The target is a type II toxin-antitoxin system RelE/ParE family toxin from Pseudomonadota.

Target sequence: MELKWTSKALSDLARLYDFLVLASKPAAARTVQSLTQAPVILLTHPRMGEQLFQFEPREVRRIFTGEYEIRYELTGQTIYVLRLWYTRENR

Starting antibody Fv, numbered sequentially along each chain (H: for heavy, L: for light, with target residues unprefixed): VH: EVQLVESGGGLVKPGGSLRLSCAASGFTFSKYQMHWVRQTPEKRLEWVATITSNGALTYFPDSVKGRFTISRDNAKNSLYLQMNSLRAEDTAVYYCAREDLLDVYGEEYVMDVWGQGTTVTVSS VL: DIVMTQTPLSLSVTPGQPASISCKSSQRLLDLEGNTYLNWYLQKPGQSPQLLIYYVSNRFSGVPDRFSGSGSGTDFTLKISRVEAEDVGVYYCMQQFLMTYTFGGGTKVEIK

In silico complex, binder last:
């Protein structure tokens, strides 16, 4: 089981950091570190996230870390981190 | 006009180090994610590093991870690539490239502007 | 890593005739919003790469409408409806779906 980051997910992470750093650089750094580490659990528990059935036949799921949602796709032996955002963000 | 100019290339022995620079002008440098891409003598293009607009996050392929460091100085409109433990396979023309947003929603990202490149030769 | 395979490796075209370049990815490049992360670059002799087509079919600013991109899944095509002398160079497809960006091996287009 492999974990891979999409360029879009990394772009989401950069945008969140830019927003958070305006309020607190230490908090922004801790949050980004937490978000980067959160998907690692999926390597051993790939289906722990809630499945988003509107994307079928693609197996898209989500987990939460703090107030952030992480969406991922499970394909074969690979987990793709697709998107991240703050849960109160209208997206 | 948007312009990127690389410098710092040269001849270096295997195991050596080299620092490349990229000078940006004609745009607000601090708002853009930046990349280094190299072109081998066989004309293959290979991505080698990415840095976010504020410098907080950096990414590398496994081929250079641990040997290359990317950094930026937004006050000087400058991008850098520190290359250590150089190998013959690192011989290439090195380009810096700007990543731009092309839509109003920020969903479309492209490397739209590339510099002219600087040549690195790693040889005994 | 996503392997990008281009065919042909080279192409000799009579001026005014069409050309077609194929790019195949080792996996799909599709996100949740319907974007497919496949770009085309041209490197003219002695120049750096320049963007032609982004996200399969969108022509970048200033690119002539004789260039068109298409494709879905893992199979993508760049077409030049009428090749001109200024179109000579090496064409590369590129994926940016994963952060480990990868390029095709290039297709050299020449005028015969």
């Amino acid at each position: 089981m492999e974990l891979k980051w999409t360029s879009k997910a990394l772009s989401d992470l950069a945008r969140l950091y830019d927003f958070l750093v305006l309020a607190s650089k230490p908090a922004a750094a801790r949050t980004v570190q937490s978000l980067t580490q959160a998907p690692v659990i999926l390597l051993t528990h790939p289906r722990m996230g809630e499945q988003l059935f509107q994307f079928e036949p693609r197996e898209v799921r989500r987990i939460f870390t703090g107030e952030y949602e992480i969406r991922y796709e499970l394909t074969g032996q690979t987990i793709y981190v697709l998107r991240l955002w703050y849960t109160r963000e209208n997206r | 006009e948007v312009q990127l100019v690389e410098s710092g290339g040269g001849l270096v022995k295997p195991g050596g180090s080299l620092r490349l620079s990229c000078a940006a002008s004609g745009f607000t440098f601090s708002k853009y994610q930046m990349h280094w891409v190299r072109q081998t003598p066989e004309k293959r293009l290979e991505w080698v590093a990415t840095i976010t607009s504020n410098g907080a996050l950096t990414y590398f392929p496994d081929s250079v991870k641990g040997r290359f460091t990317i950094s930026r100085d937004n006050a000087k409109n400058s991008l850098y690539l520190q290359m250590n433990s150089l190998r013959a396979e690192d011989t290439a023309v090195y380009y810096c490239a700007r990543e731009d947003l092309l839509d109003v929603y920020g969903e479309e990202y492209v490397m739209d502007v590339w510099g002219q490149g600087t040549t690195v030769t790693v040889s005994s | 890593d996503i392997v990008m395979t281009q065919t042909p490796l080279s192409l000799s075209v009579t001026p005014g005739q069409p050309a077609s370049i194929s790019c195949k990815s080792s996996q799909r490049l599709l996100d949740l919003e319907g974007n497919t992360y496949l770009n085309w670059y041209l490197q003219k002799p002695g120049q750096s790469p320049q963007l032609l087509i982004y996200y399969v079919s969108n022509r970048f600013s200033g690119v002539p409408d004789r260039f068109s991109g298409s494709g879905s899944g893992t199979d993508f095509t760049l077409k030049i409806s009428r090749v001109e002398a200024e179109d000579v160079g090496v064409y590369y497809c590129m994926q940016q779906f994963l952060m480990t960006y990868t390029f095709g091996g290039g297709t050299k287009v020449e005028i015969k």

Every structure and every effect on binding described here came from a computer prediction, not a measurement.

Round 1 tried H:L57G, and with it the binder was predicted to grip the target worse than the starting design, the initial reference. H:Leu57, in CDR-H2, had rested against Ala14 on a target helix. Glycine removed that hydrophobic side chain and may have loosened the loop, but the variant could not be placed reliably on the target.

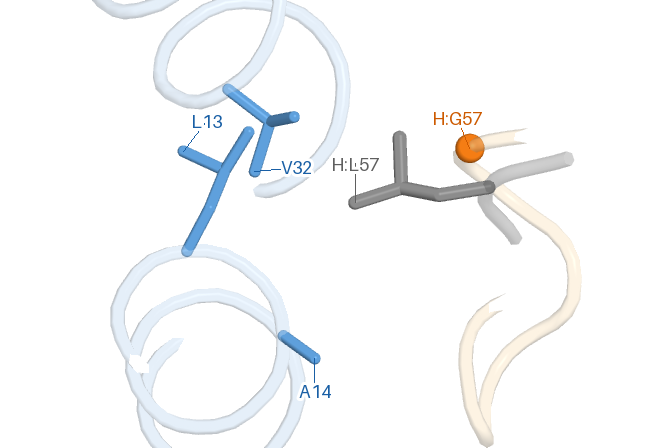
H:L57G near Leu13, Ala14 and Val32, with the old side chain in gray, the new residue in orange and the target's residues in blue. Throughout, dashed lines are the polar contacts of just the one model drawn; the description keeps to bonds found in a majority of the models.

In round 2, once H:A56L was made, the binder was expected to hold on more loosely than the reference. The small H:Ala56 had sat against Tyr17. Leucine's bulk may have been hard to fit in this version of the loop, though the modelled complex was too uncertain to tell.

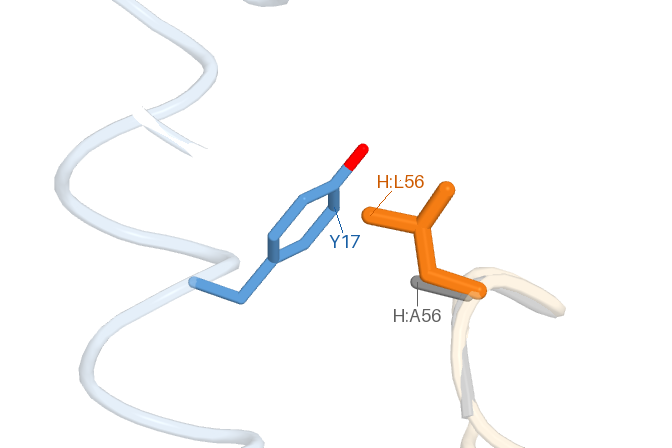
H:A56L beside Tyr17, with the variant laid onto the earlier design's pose.

My read on H:N54P, in round 3, was a predicted loss in affinity. H:Asn54 had hydrogen-bonded to Asp18. Proline cannot donate such a bond and also constrains the backbone, but no trustworthy binding arrangement emerged to show whether either mattered.

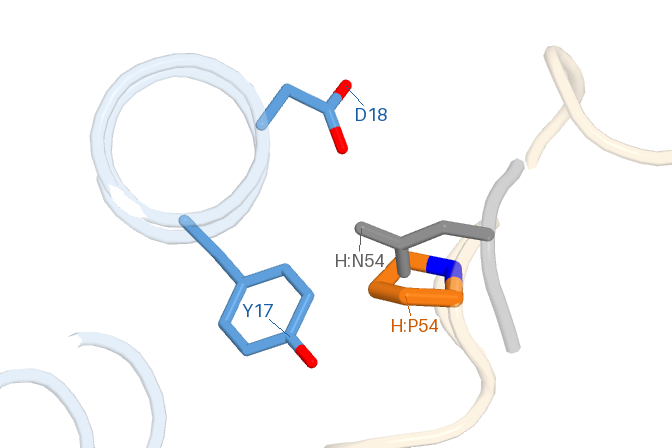
H:N54P alongside Tyr17 and Asp18.

Modelling H:T52R in round 4 suggested poorer binding. H:Thr52 had only grazed Ala14, and a long, charged arginine may have been awkward beside that small nonpolar residue. This variant's position on the target was also unresolved.

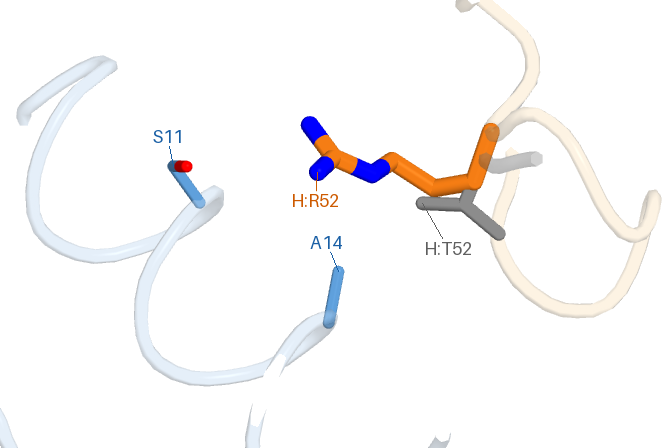
H:T52R near Ser11 and Ala14.

In the round 5 model, H:Y109Q appeared to leave the binder no better or worse at binding. In CDR-H3, H:Tyr109 had leaned on Lys8, whereas glutamine hydrogen-bonded to Ser11. One contact plausibly made up for the other, and the starting design remained the reference.

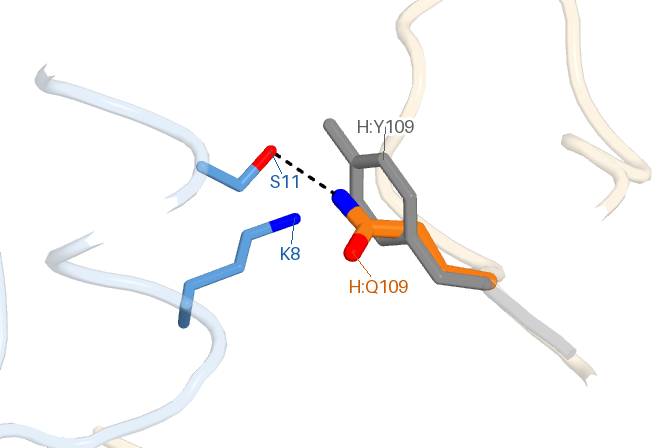
H:Y109Q with Lys8 and Ser11.

The L:M99I variant of round 6, modelled with the target, was seemingly a stronger binder and became the reference. Both residues at this CDR-L3 position made a backbone-to-backbone hydrogen bond with Trp5 and touched Leu10. The contacts therefore did not explain the gain, although the stiffer, branched isoleucine may have steadied the backbone pairing.

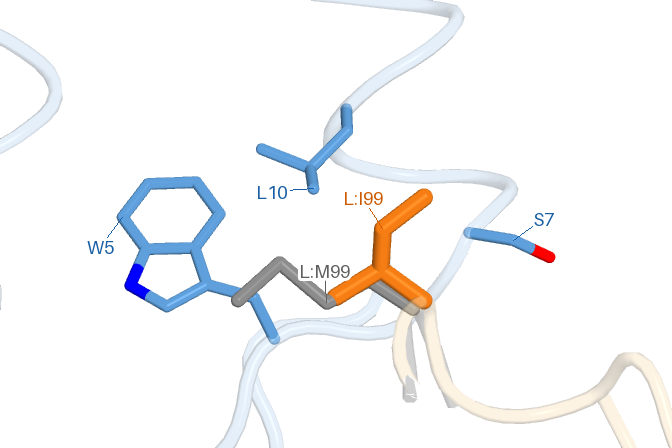
L:M99I beside Trp5, Ser7 and Leu10.

With L:I99R, in round 7, the predicted grip got worse. Arginine kept the backbone bond but lay against Trp5 instead of Leu10, which H:Leu57 now touched. The spot beside Leu10 probably suited a hydrophobic side chain better than a charged one, and isoleucine stayed.

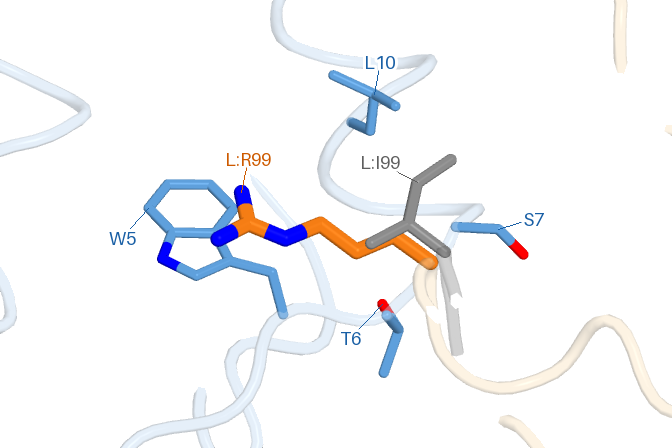
L:I99R with Trp5, Thr6, Ser7 and Leu10.

Once L:R28E was made in round 8, the binder was expected to grip about as tightly as the reference. L:Arg28, in CDR-L1, had sat near the likewise positive Arg58. Glutamate removed that likely repulsion but found no lasting partner, and the mutation was not kept.

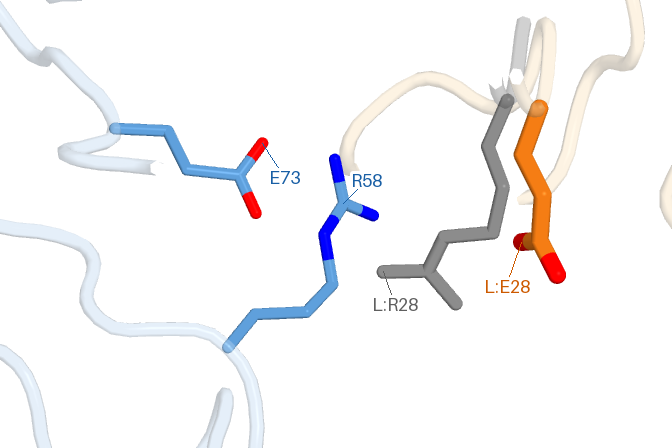
L:R28E near Arg58 and Glu73.

For L:Q96N in round 9, the prediction was a probable gain in affinity, and this variant became the reference. The shorter CDR-L3 residue retained its backbone hydrogen bond to Ser7. Elsewhere, H:Glu107 settled against Lys8 and formed a salt bridge with Arg83, while L:Asp31 formed one with Lys8. The benefit may have been indirect, letting acidic residues in neighbouring loops meet the target's positive patch.

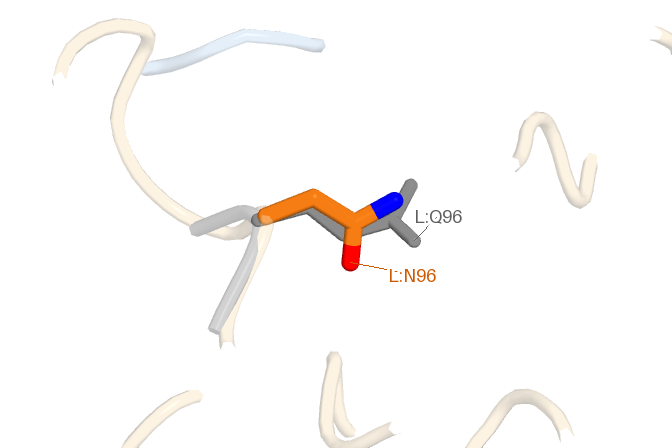
L:Q96N, with no target residue close enough to be drawn.

The calculation for L:F97L in round 10 pointed to poorer binding. Leucine preserved the backbone bonding to Ser7 but lost the contact L:Phe97 had made with Thr6. The broad aromatic ring probably covered this surface better, and a new contact between L:Leu32 and Arg58 did not appear to compensate.

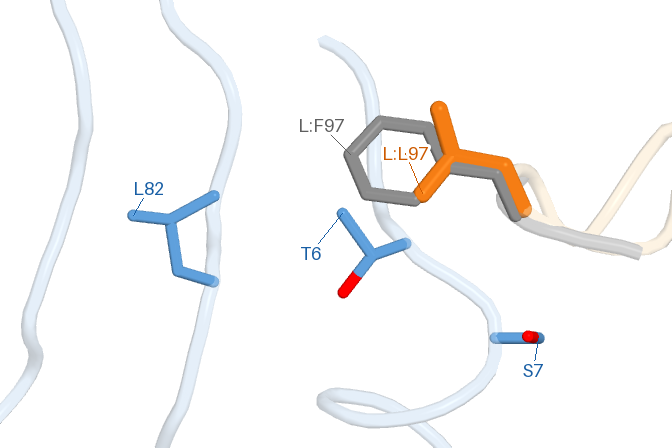
L:F97L beside Thr6, Ser7 and Leu82.

In round 11, L:L30Y appeared to leave the modelled binder worse at binding. The backbone of L:Leu30 had hydrogen-bonded to Arg58, whereas tyrosine simply pressed against that residue. The larger ring may have shifted CDR-L1 out of bonding position, outweighing gains elsewhere such as a salt bridge from L:Arg28 to Glu73.

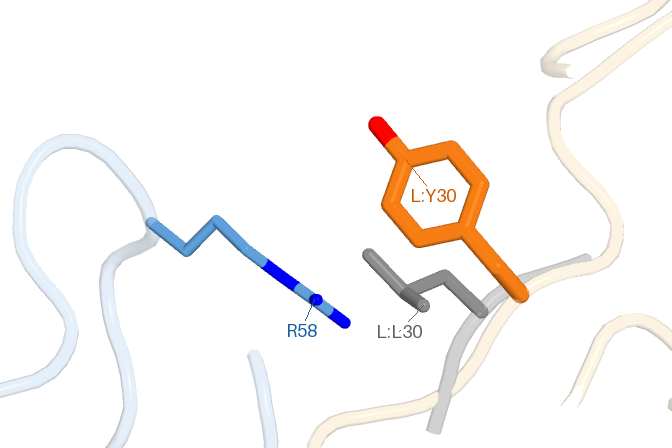
L:L30Y next to Arg58.

Modelled in round 12, the L:D31E variant seemed a far weaker binder. L:Asp31 had made a salt bridge with Lys8 and a backbone hydrogen bond to Arg58, and glutamate kept only the latter. L:Leu30 also lost its bond to Arg58, L:Leu32 left Val60, and the CDR-H3 contacts around Lys8 rearranged. Since the charge was unchanged, the extra length was the likely problem.

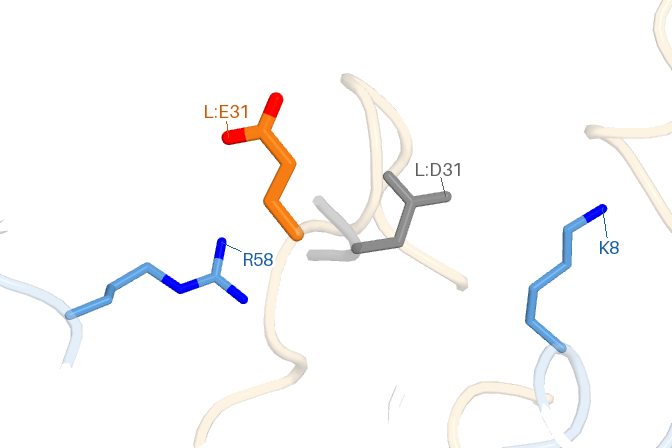
L:D31E with Lys8 and Arg58.

With H:N54S, in round 13, the binder was predicted to grip better, and the mutation was carried forward. H:Asn54 had touched Tyr17 and hydrogen-bonded to Asp18, while serine only brushed them. Those thinner contacts did not account for the improvement, though a salt bridge that appeared between L:Arg28 and Glu73 may have contributed.

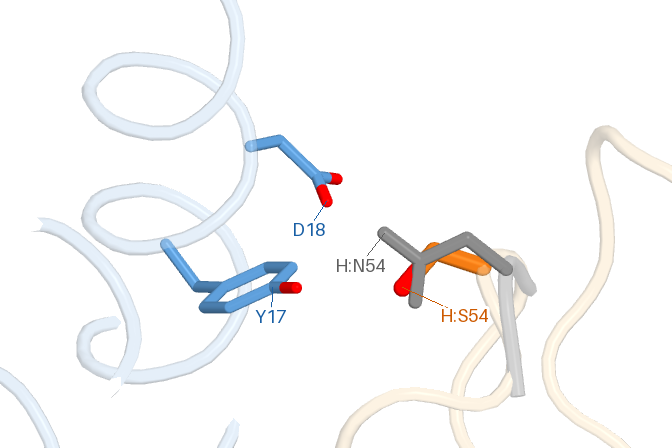
H:N54S alongside Tyr17 and Asp18.

Once L:Y101R was added in round 14, the binder was expected to hold more tightly than the reference, which it replaced. Tyrosine and arginine alike only skimmed Ser7 from this CDR-L3 position. L:Leu32 picked up a contact with Arg71, hinting at an indirect effect, but the cause remained unclear.

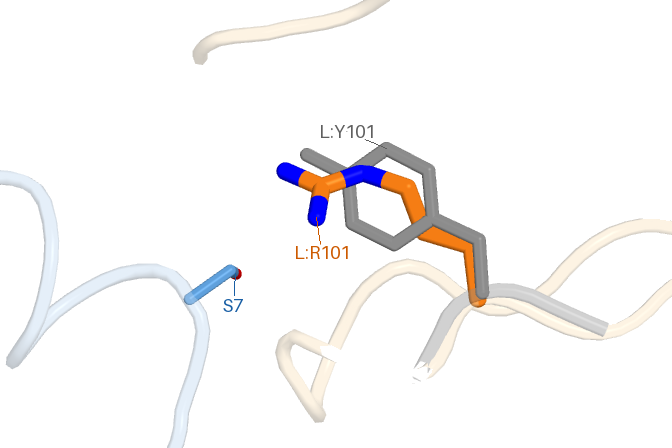
L:Y101R near Ser7.

My read on round 15's L:F97N was a large predicted loss in affinity. L:Phe97 had covered Thr6 and Tyr80, and the small, polar asparagine gave up both, along with part of the backbone bonding to Ser7. L:Leu98 gained a bond to Ser7, but L:Arg28 and L:Leu30 lost contacts. As with leucine earlier, the missing ring seemed the likeliest cause.

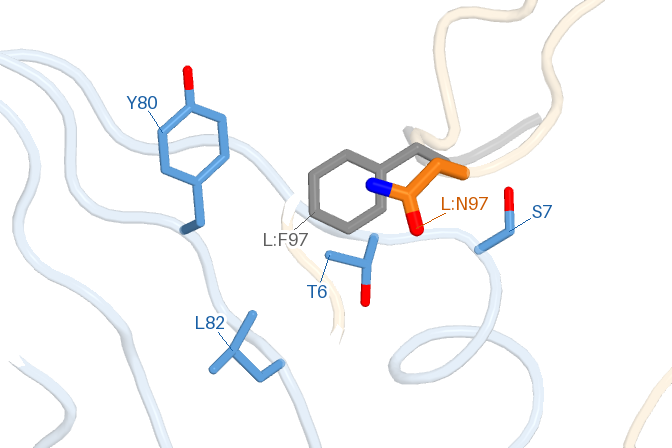
L:F97N with Thr6, Ser7, Tyr80 and Leu82.

Modelling H:A56L on the updated reference in round 16 suggested essentially unchanged binding, so alanine stayed. Leucine kept the Tyr17 contact and also reached Ala29 and Val32, while H:Thr52 traded Ala14 for Leu10 and H:Ser54 settled against Tyr17. The contrast with round 2 suggested that tolerance for bulk here depended on the rest of the binder.

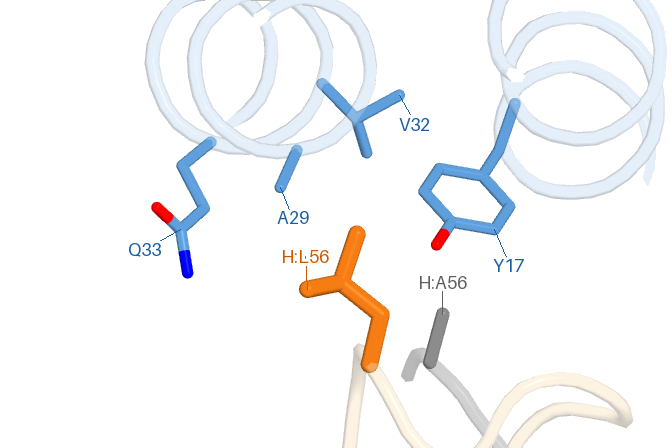
H:A56L near Tyr17, Ala29, Val32 and Gln33.

The best design overall was the round 14 variant, carrying H:N54S and L:Q96N/M99I/Y101R. It was predicted to bind far better than the start, and its interface was modelled with confidence.

Final design: VH: EVQLVESGGGLVKPGGSLRLSCAASGFTFSKYQMHWVRQTPEKRLEWVATITSSGALTYFPDSVKGRFTISRDNAKNSLYLQMNSLRAEDTAVYYCAREDLLDVYGEEYVMDVWGQGTTVTVSS VL: DIVMTQTPLSLSVTPGQPASISCKSSQRLLDLEGNTYLNWYLQKPGQSPQLLIYYVSNRFSGVPDRFSGSGSGTDFTLKISRVEAEDVGVYYCMQNFLITRTFGGGTKVEIK

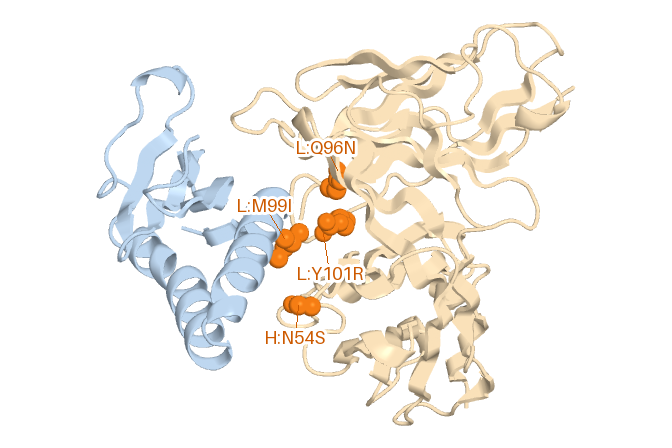
The whole final complex, with the target in pale blue, the binder in pale orange and the side chains that differ from the start as orange spheres.

For this target, the predictions favored a CDR-L3 that paired its backbone with Trp5 and Ser7 and covered the surrounding surface with hydrophobic side chains. That meant an aromatic L:Phe97 over Thr6 and Tyr80, L:Leu98 beside it, and a branched L:Ile99 against Trp5 and Leu10. L:Asn96 and L:Arg101 were preferred too, perhaps for how they positioned their neighbours.

The positive patch of Lys8 and Arg83 was met by the acidic L:Asp31, L:Glu33 and H:Glu107, with the short aspartate strongly preferred over glutamate at L:31. Nearby, L:Leu30 offered its backbone to Arg58, and L:Leu32, never varied, nestled among Phe55, Val60, Arg71 and Leu82. Along the target helix, the models favored compact residues at H:52 and H:54, with alanine sufficient at H:56 and nonpolar packing from H:Leu57 and H:Tyr59.

The predictions argued against removing the ring at L:97, lengthening the acid at L:31, or placing tyrosine at L:30 or arginine at L:99. On the starting design, they also disfavored arginine at H:52, proline at H:54 and glycine at H:57.